Researcher: The target is a DUF1801 domain-containing protein from Chitinophagaceae, possibly one domain of it: MAKLTQEDLLNIFNELKKIISPYRKGNMHPRIDIQGKYDLWAEKEVEVEGRKMDAVYFCGLIIQSSYVGFYFMPVYARPEMKAELAPELVKCLKGKSCFHMKTADKEMMKHVKDAMKKGYDMYKKMGWY

The starting binder is an antibody Fv, numbered sequentially along each chain: VH: QVQLQQWGAGLLKPSETLSLTCGVYGESLRGYIWSWVRQPPGKRLEWIGEINQRIPPKYHPSLKSRVTISLDMSKNQFSLNLTSVTAADTAVYFCARDGEEFEDALDPWGQGTLVTVSS VL: DIQMTQSPSFVSASVGDRVTITCRASQGGEYPFAWYQQKPGKAPKLVIYAHDERASGVPSRFSGSGSGTEFTLTISSLQPEDFATYYCQHYDEYPSFGQGTKLEIK

Modelled complex:
Amino acid sequence: MAKLTQEDLLNIFNELKKIISPYRKGNMHPRIDIQGKYDLWAEKEVEVEGRKMDAVYFCGLIIQSSYVGFYFMPVYARPEMKAELAPELVKCLKGKSCFHMKTADKEMMKHVKDAMKKGYDMYKKMGWY
Amino acid sequence: QVQLQQWGAGLLKPSETLSLTCGVYGESLRGYIWSWVRQPPGKRLEWIGEINQRIPPKYHPSLKSRVTISLDMSKNQFSLNLTSVTAADTAVYFCARDGEEFEDALDPWGQGTLVTVSS
Amino acid sequence: DIQMTQSPSFVSASVGDRVTITCRASQGGEYPFAWYQQKPGKAPKLVIYAHDERASGVPSRFSGSGSGTEFTLTISSLQPEDFATYYCQHYDEYPSFGQGTKLEIK
Repeated sequence: MAKLTQEDLLNIFNELKKIISPYRKGNMHPRIDIQGKYDLWAEKEVEVEGRKMDAVYFCGLIIQSSYVGFYFMPVYARPEMKAELAPELVKCLKGKSCFHMKTADKEMMKHVKDAMKKGYDMYKKMGWY
Repeated sequence: QVQLQQWGAGLLKPSETLSLTCGVYGESLRGYIWSWVRQPPGKRLEWIGEINQRIPPKYHPSLKSRVTISLDMSKNQFSLNLTSVTAADTAVYFCARDGEEFEDALDPWGQGTLVTVSS
Repeated sequence: DIQMTQSPSFVSASVGDRVTITCRASQGGEYPFAWYQQKPGKAPKLVIYAHDERASGVPSRFSGSGSGTEFTLTISSLQPEDFATYYCQHYDEYPSFGQGTKLEIK
């Protein structure tokens, strides 16, 4: 497998950001928006089991050394969501919430779009948005 | 270099509450997941739960009714409370860091605290 | 809950030997395995994460491999400092640990 260049990683980051950034609406806001790092937080106070949180993290993008990290908290919060996502995307999941993105091909970006909609709907249903 | 240091009482009577604190030195709590793991004598490691600044904490289902993990951002510490202890809760308790890039891998670990629940 | 089974539970080996420890998860995740080394009275130390990535400062004689529900840790040429108990970790919904493999000097 060929090593990804920094230019390749920046391209993947930018394509993912195009998919993610439209969710910057309502209570959903970035706290980081710089080259190579972007995120979205649900800026809504949430209380769970007596614990108060002033915002809930939704997702983020960080350029790493050999991949773009797509941190997608819905799969961490509700692991059963993995069964609803495309298998090709699930193969990129390398932990609790981090998809290691190594391509910006159109089919993978379509899978990310689908995941984003499902995650957003889940946050809304849980009262986290 | 990041280091985790733990403290708290190591000898409890049945029905008391176990309370441990983990101090984090050399980096901020922000950006990481912070976990508690225990090891009963001669047995395997058991994950207790974890907490982060981003979403509500997660706990092992078998302990959820008795466990609380908390962050204190001002002191750069996190804590474990386990209520209604019994002899089955006797173990070495460890705190550990779980990083964003290394999700599901714990590094570094605290030094461990032996907690003994007497009869 | 995921059941993790390590084999063997015990290895007696000499310095210079090649040792392989296997870990099997009771049900499938494609998600990362980690391996920890623990010496008596000490906290575990991360050796391998993400299936096959060595943690910082871990010698190249340690390697990880595997897929699906079965993963291995290999020490290619055993050194005196490698005698310890080794635990695998797998995550699907919660971290689960194997029962341990004690590696002793023959």

What does the site look like?

Modeller: The target offers a hydrophobic patch of Val48, Met53, Val56, Met73, Tyr76 and Trp128, which meets the binder's CDR-H2. A target loop from Lys94 to Ser97 faces CDR-H3 and the light chain. All structures and outcomes here are model predictions, untested by experiment.

Researcher: Each step is compared with the parent sequence, the best design so far. What does heavy P56T do in CDR-H2?

Modeller: It is computed to be unfavorable. Heavy Pro56 rests against the target's Val48, Met53 and Trp128, and with threonine the complex cannot be placed reliably. Proline's nonpolar ring and restricted backbone probably suit this patch better.

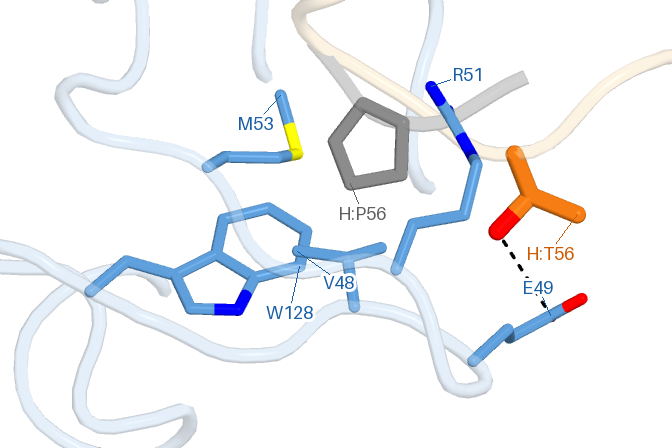
Heavy P56T near target Val48, Met53 and Trp128, with the old side chain gray, the new one orange and target residues blue. Only one of the repeated predictions is pictured each time, with dashes for its possible hydrogen bonds; some don't hold up in repeat predictions, and the text doesn't count them.

Researcher: And light P32D, in CDR-L1?

Modeller: That is computed to be neutral, so the proline stays. It lies against target Lys94 and Gly95, whereas aspartate hydrogen-bonds to the Gly95 backbone, apparently an even trade.

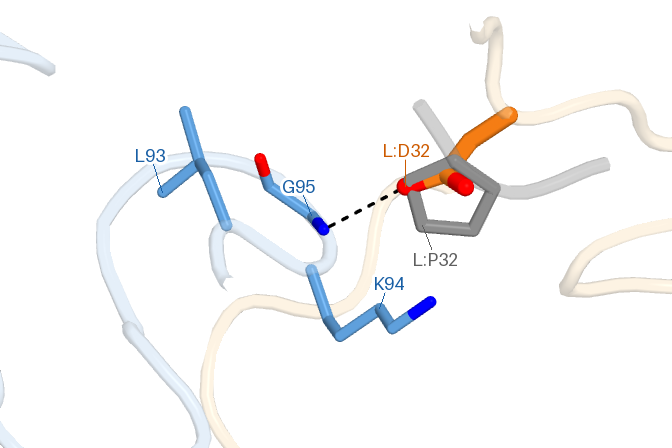
Light P32D with target Leu93, Lys94 and Gly95.

Researcher: What about heavy E50Y with light Y31R and Y91D?

Modeller: The combination is computed to be unfavorable. In the parent sequence, heavy Glu50 hydrogen-bonds to target Tyr76 and forms a salt bridge with Lys96. Light Tyr91 also lies against that lysine, and light Tyr31 against target Lys82 and Leu93. The variant has no dependable binding geometry, so the cost cannot be apportioned.

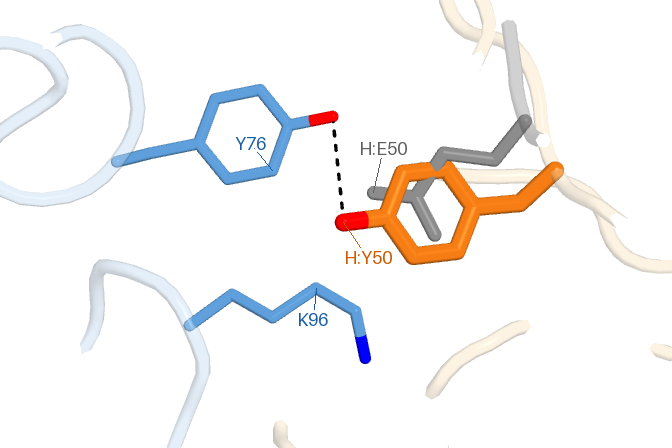
Heavy E50Y with target Tyr76 and Lys96.

Researcher: How do heavy K58E, E100K and E103S fare?

Modeller: They too are computed to be unfavorable, with the docking left uncertain. Heavy Lys58 hydrogen-bonds to the backbone of target Tyr76, while heavy Glu100 and Glu103 touch target Tyr71 and Gly95, respectively. Glutamate cannot donate a hydrogen bond as lysine does, which may contribute, but the other mutations could matter as much.

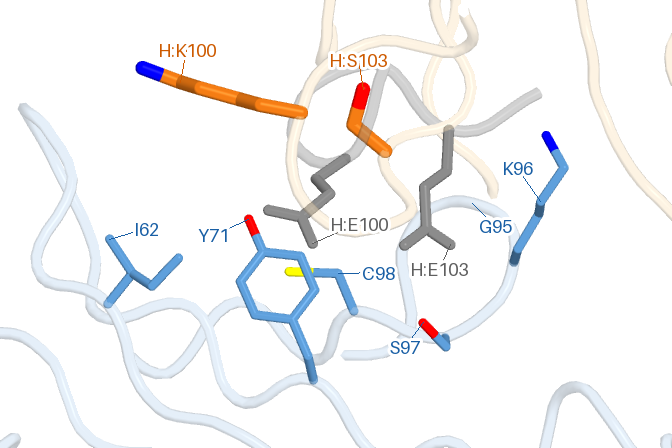
Heavy E103S and E100K near target Tyr71, Gly95, Lys96 and Ser97.

Researcher: Suppose the mutations are heavy R54K and F102K, plus light E93R.

Modeller: This step is computed to be strongly favorable and becomes the parent sequence. Heavy Lys54 keeps the backbone pairing with target Tyr57 and exchanges contact with Trp41 for Met73. Heavy residue 102 has no persistent contact before or after. Light residue 93 stays against target Pro79, where a positive charge may better suit neighboring Glu80.

Elsewhere, the backbone of heavy Gly99 gains a hydrogen bond to target Lys96 as heavy Glu50 loses its salt bridge there, and light Tyr31 hydrogen-bonds to target Lys82. No single mutation can take the credit.

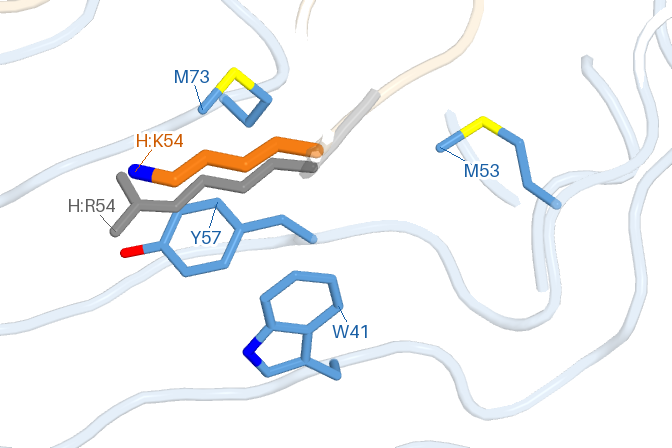
Heavy R54K with target Trp41, Met53, Tyr57 and Met73.

Researcher: What happens with heavy K54R, K58Q and Y59N?

Modeller: The effect is computed to be strongly unfavorable, and no reliable arrangement emerges. The mutations replace the CDR-H2 residues meeting target Tyr57 and Met73, Tyr76, and Glu49, respectively. Heavy Arg54 is accommodated in the starting design, so its return seems an incomplete explanation.

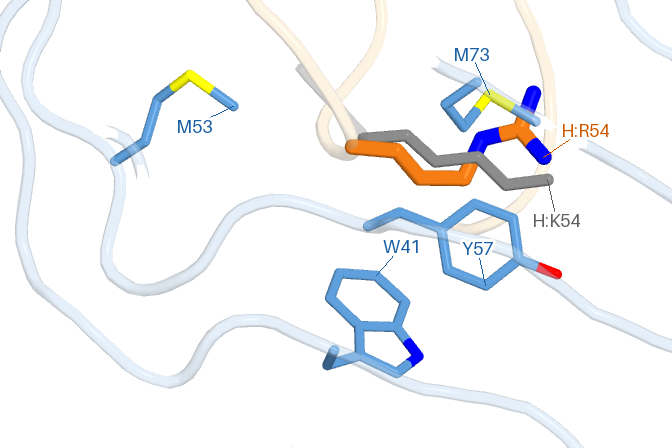
Heavy K54R with target Trp41, Met53, Tyr57 and Met73.

Researcher: And heavy I55G, E101G and D104I?

Modeller: Together they are computed to be unfavorable. Heavy Ile55 nestles among target Val56, Met73, Tyr76, Ala77 and Trp128, while glycine offers only a backbone hydrogen bond to Arg51. Heavy Gly101 gives up a hydrogen bond to target Tyr71. Heavy Ile104 touches target Gly95 and Lys96 but cannot form aspartate's salt bridge with the lysine. Any of these losses could outweigh the returning bridge from heavy Glu50.

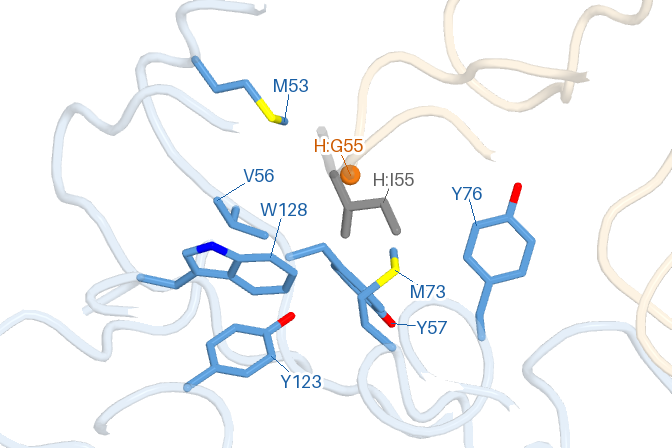
Heavy I55G among target Val56, Met73, Tyr76 and Trp128.

Researcher: What does heavy D98S do alone, in CDR-H3?

Modeller: Serine is computed to be unfavorable. The salt bridge from heavy Asp98 to target Lys96 becomes an ordinary hydrogen bond, and heavy Gly99 lets go of the lysine. Heavy Glu50 regains its bridge, but that apparently does not replace a charge at position 98.

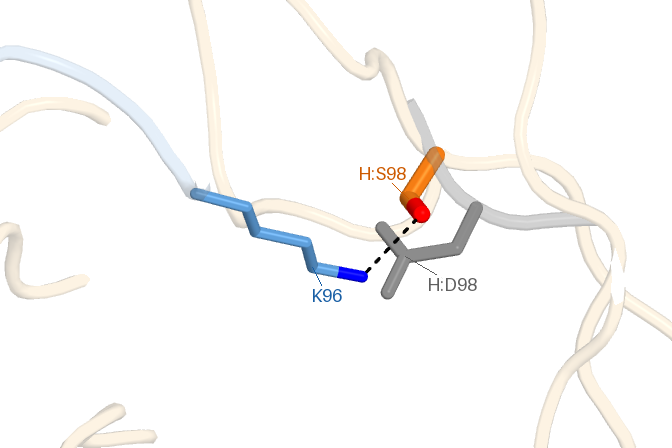
Heavy D98S with target Lys96.

Researcher: And heavy D98W?

Modeller: Here the result is computed to be strongly unfavorable. Tryptophan merely leans on target Lys96, and both the salt bridge and the bond from heavy Gly99 disappear. Taken with serine, this suggests that the aspartate holds the lysine in position, and that a bulky ring substitutes more poorly than a small polar group.

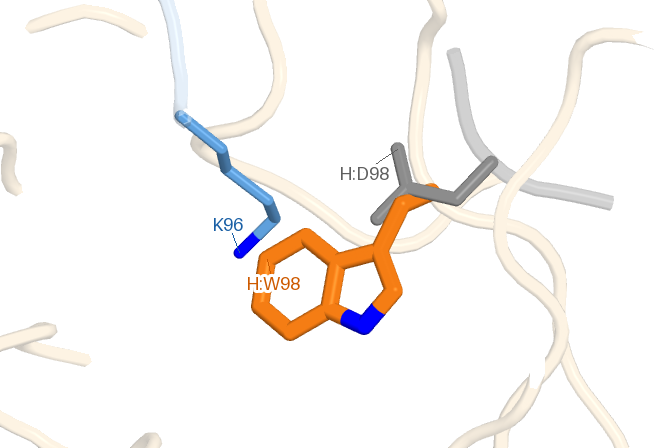
Heavy D98W with target Lys96.

Researcher: How about heavy G99M with E101G?

Modeller: The pair is computed to be unfavorable. Heavy Met99 loses glycine's backbone bond to target Lys96 and finds no lasting contact, perhaps because the loop needs glycine's flexibility. Heavy Gly101 again forfeits the bond to target Tyr71. New bonds elsewhere, including heavy Asn52 to target Tyr76, do not seem to compensate.

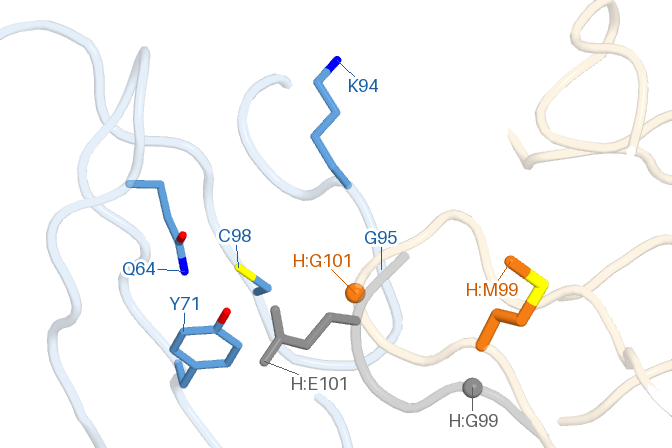
Heavy E101G and G99M near target Tyr71, Lys94, Gly95 and Cys98.

Researcher: What comes of heavy N52G and K58R?

Modeller: A change that is computed to be strongly unfavorable, with no trustworthy placement on the target. Heavy Asn52 only grazes target Tyr76, while heavy Lys58 lies along it and bonds to its backbone. Glycine might loosen CDR-H2, or arginine's broader tip might fit poorly. Replacing Lys58 has fared badly each time, though always alongside other mutations.

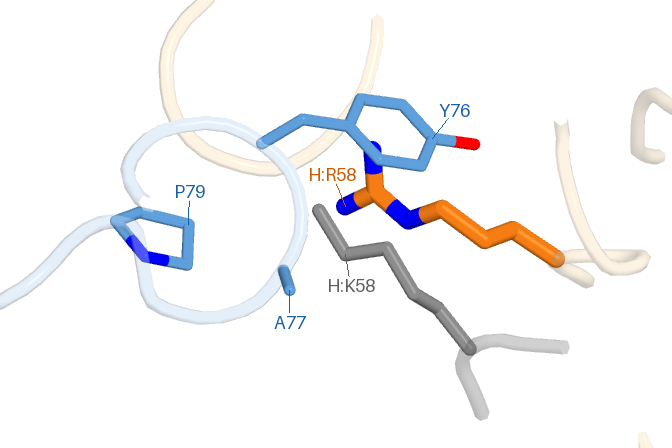
Heavy K58R with target Tyr76, Ala77 and Pro79.

Researcher: And heavy E100L with K102E?

Modeller: These are computed to be favorable, and both enter the parent sequence. Heavy Glu100 had little contact by this point. Leucine settles against target Met73, Tyr76 and Ser97, and its backbone pairs with those of Lys96 and Ser97. Heavy Glu102 adds a backbone bond to target Gly95.

A nonpolar side chain plausibly suits the methionine and aromatic ring, helping CDR-H3 lie along the target loop, though the mutations are not separated. The gain comes even as heavy Glu101 and light Tyr31 lose their hydrogen bonds to target Tyr71 and Lys82.

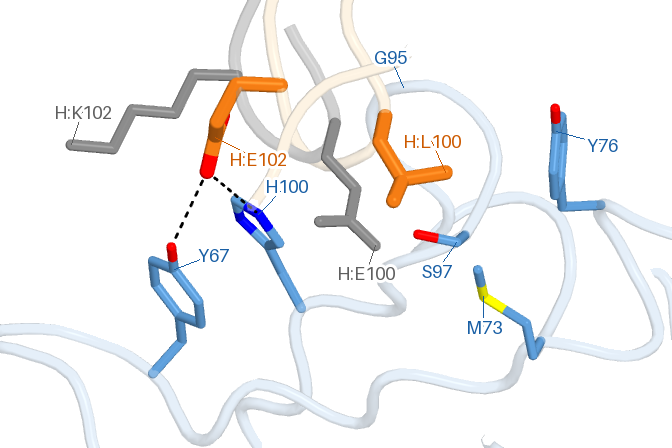
Heavy E100L and K102E with target Met73, Tyr76, Gly95 and Ser97.

Researcher: What does heavy P57H do in CDR-H2?

Modeller: Histidine is computed to be favorable and is carried forward. Proline touched target Arg51, whereas histidine lies against Val48 and hydrogen-bonds to Glu49. Heavy Lys64, in the framework, also forms a salt bridge with that glutamate, and the heavy Ile55 backbone bonds to target Arg51. A polar ring seems to suit this mixed surface, even though heavy Leu100 loses some contact with the target loop.

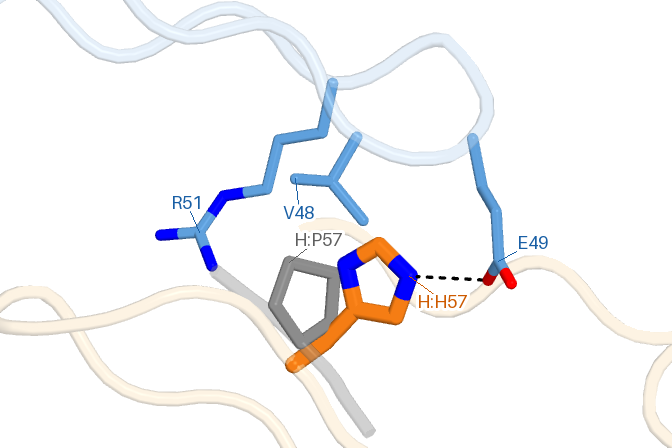
Heavy P57H with target Val48, Glu49 and Arg51.

Researcher: Then heavy Q53D, H57V and E103D?

Modeller: That set is computed to be unfavorable. Heavy Val57 touches target Glu49 and Arg51 but cannot make histidine's hydrogen bond. The shorter heavy Asp103 loses contact with target Lys94, and heavy residue 53 stays peripheral. The missing bond is a plausible cause, but is not isolated here.

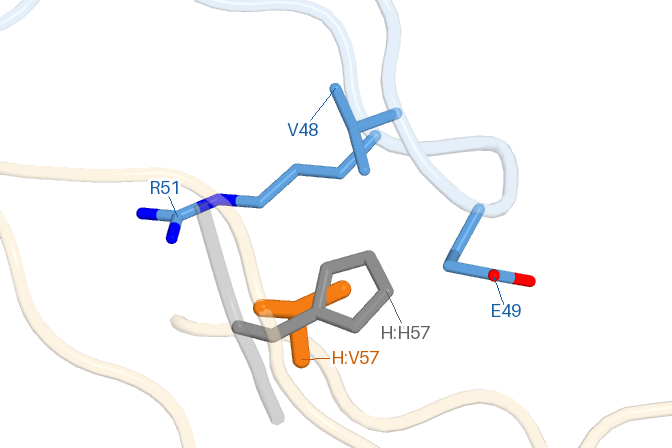
Heavy H57V with target Val48, Glu49 and Arg51.

Researcher: What about heavy P56D and D98E with light Y91L?

Modeller: Their joint effect is computed to be strongly unfavorable, leaving the binding geometry unresolved. Heavy Asp56 puts a charge where proline meets the target's hydrophobic patch. Heavy Glu98 lengthens the salt-bridge partner of target Lys96, and light Leu91 removes the aromatic ring beside it. Each could plausibly hurt.

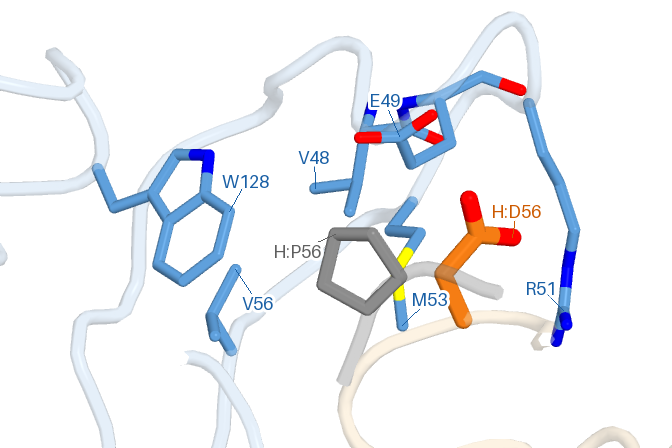
Heavy P56D near target Val48, Met53, Val56 and Trp128.

Researcher: And heavy Y59L, in CDR-H2?

Modeller: It is computed to make little difference, so the tyrosine remains. Either residue only brushes target Glu49, and the small contact shifts elsewhere appear to balance out.

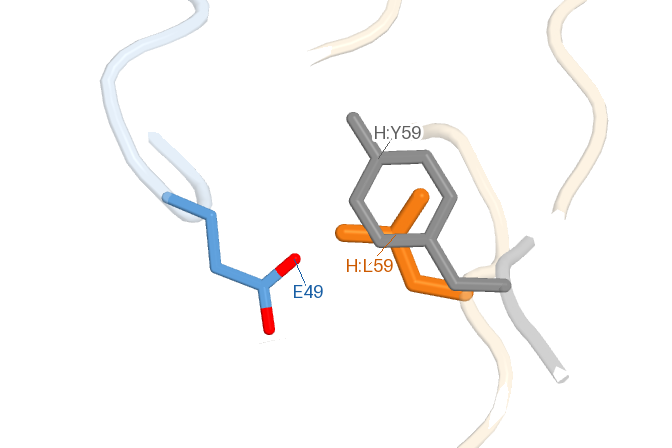
Heavy Y59L with target Glu49.

Researcher: Which design is best overall?

Modeller: The one carrying heavy R54K, P57H, E100L and F102E, with light E93R. It is computed to be far more favorable than the start, and its interface is confidently predicted: VH: QVQLQQWGAGLLKPSETLSLTCGVYGESLRGYIWSWVRQPPGKRLEWIGEINQKIPHKYHPSLKSRVTISLDMSKNQFSLNLTSVTAADTAVYFCARDGLEEEDALDPWGQGTLVTVSS VL: DIQMTQSPSFVSASVGDRVTITCRASQGGEYPFAWYQQKPGKAPKLVIYAHDERASGVPSRFSGSGSGTEFTLTISSLQPEDFATYYCQHYDRYPSFGQGTKLEIK

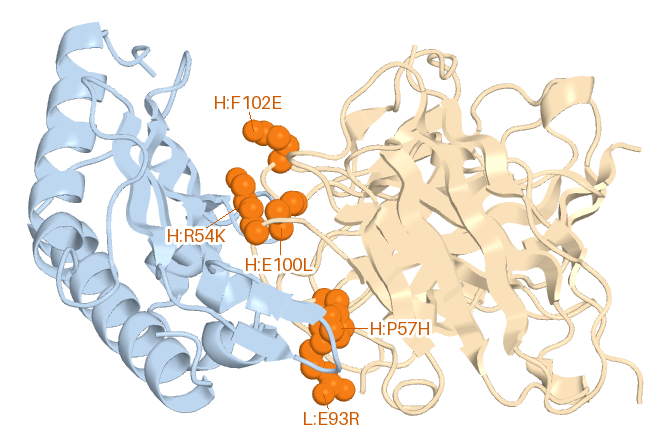
The whole final complex, with the target pale blue, the binder pale orange and side chains that differ from the start as orange spheres.

Researcher: What does this target want from a binder?

Modeller: The predictions favor nonpolar side chains on its hydrophobic patch: heavy Ile55 and Pro56 around target Val56 and Trp128, and heavy Leu100 against Met73 and Tyr76. Heavy Glu50 and Lys58 hydrogen-bond to target Tyr76, and heavy Lys54 pairs with Tyr57 through its backbone. Target Lys96 is best met by an acid at heavy 98, supported by heavy Gly99 and light Tyr91. Target Glu49 suits a hydrogen-bonding histidine at heavy 57, and light Arg93 sits beside target Pro79 and Glu80.

The clearest evidence, from single mutations, is for heavy Pro56, His57 and Asp98. Light 32 and heavy 59 tolerate the substitutions tried. The predictions argue against polar residues at heavy 56 and uncharged or bulky ones at heavy 98, and more tentatively against shrinking heavy Ile55 or replacing heavy Lys58 or Gly99.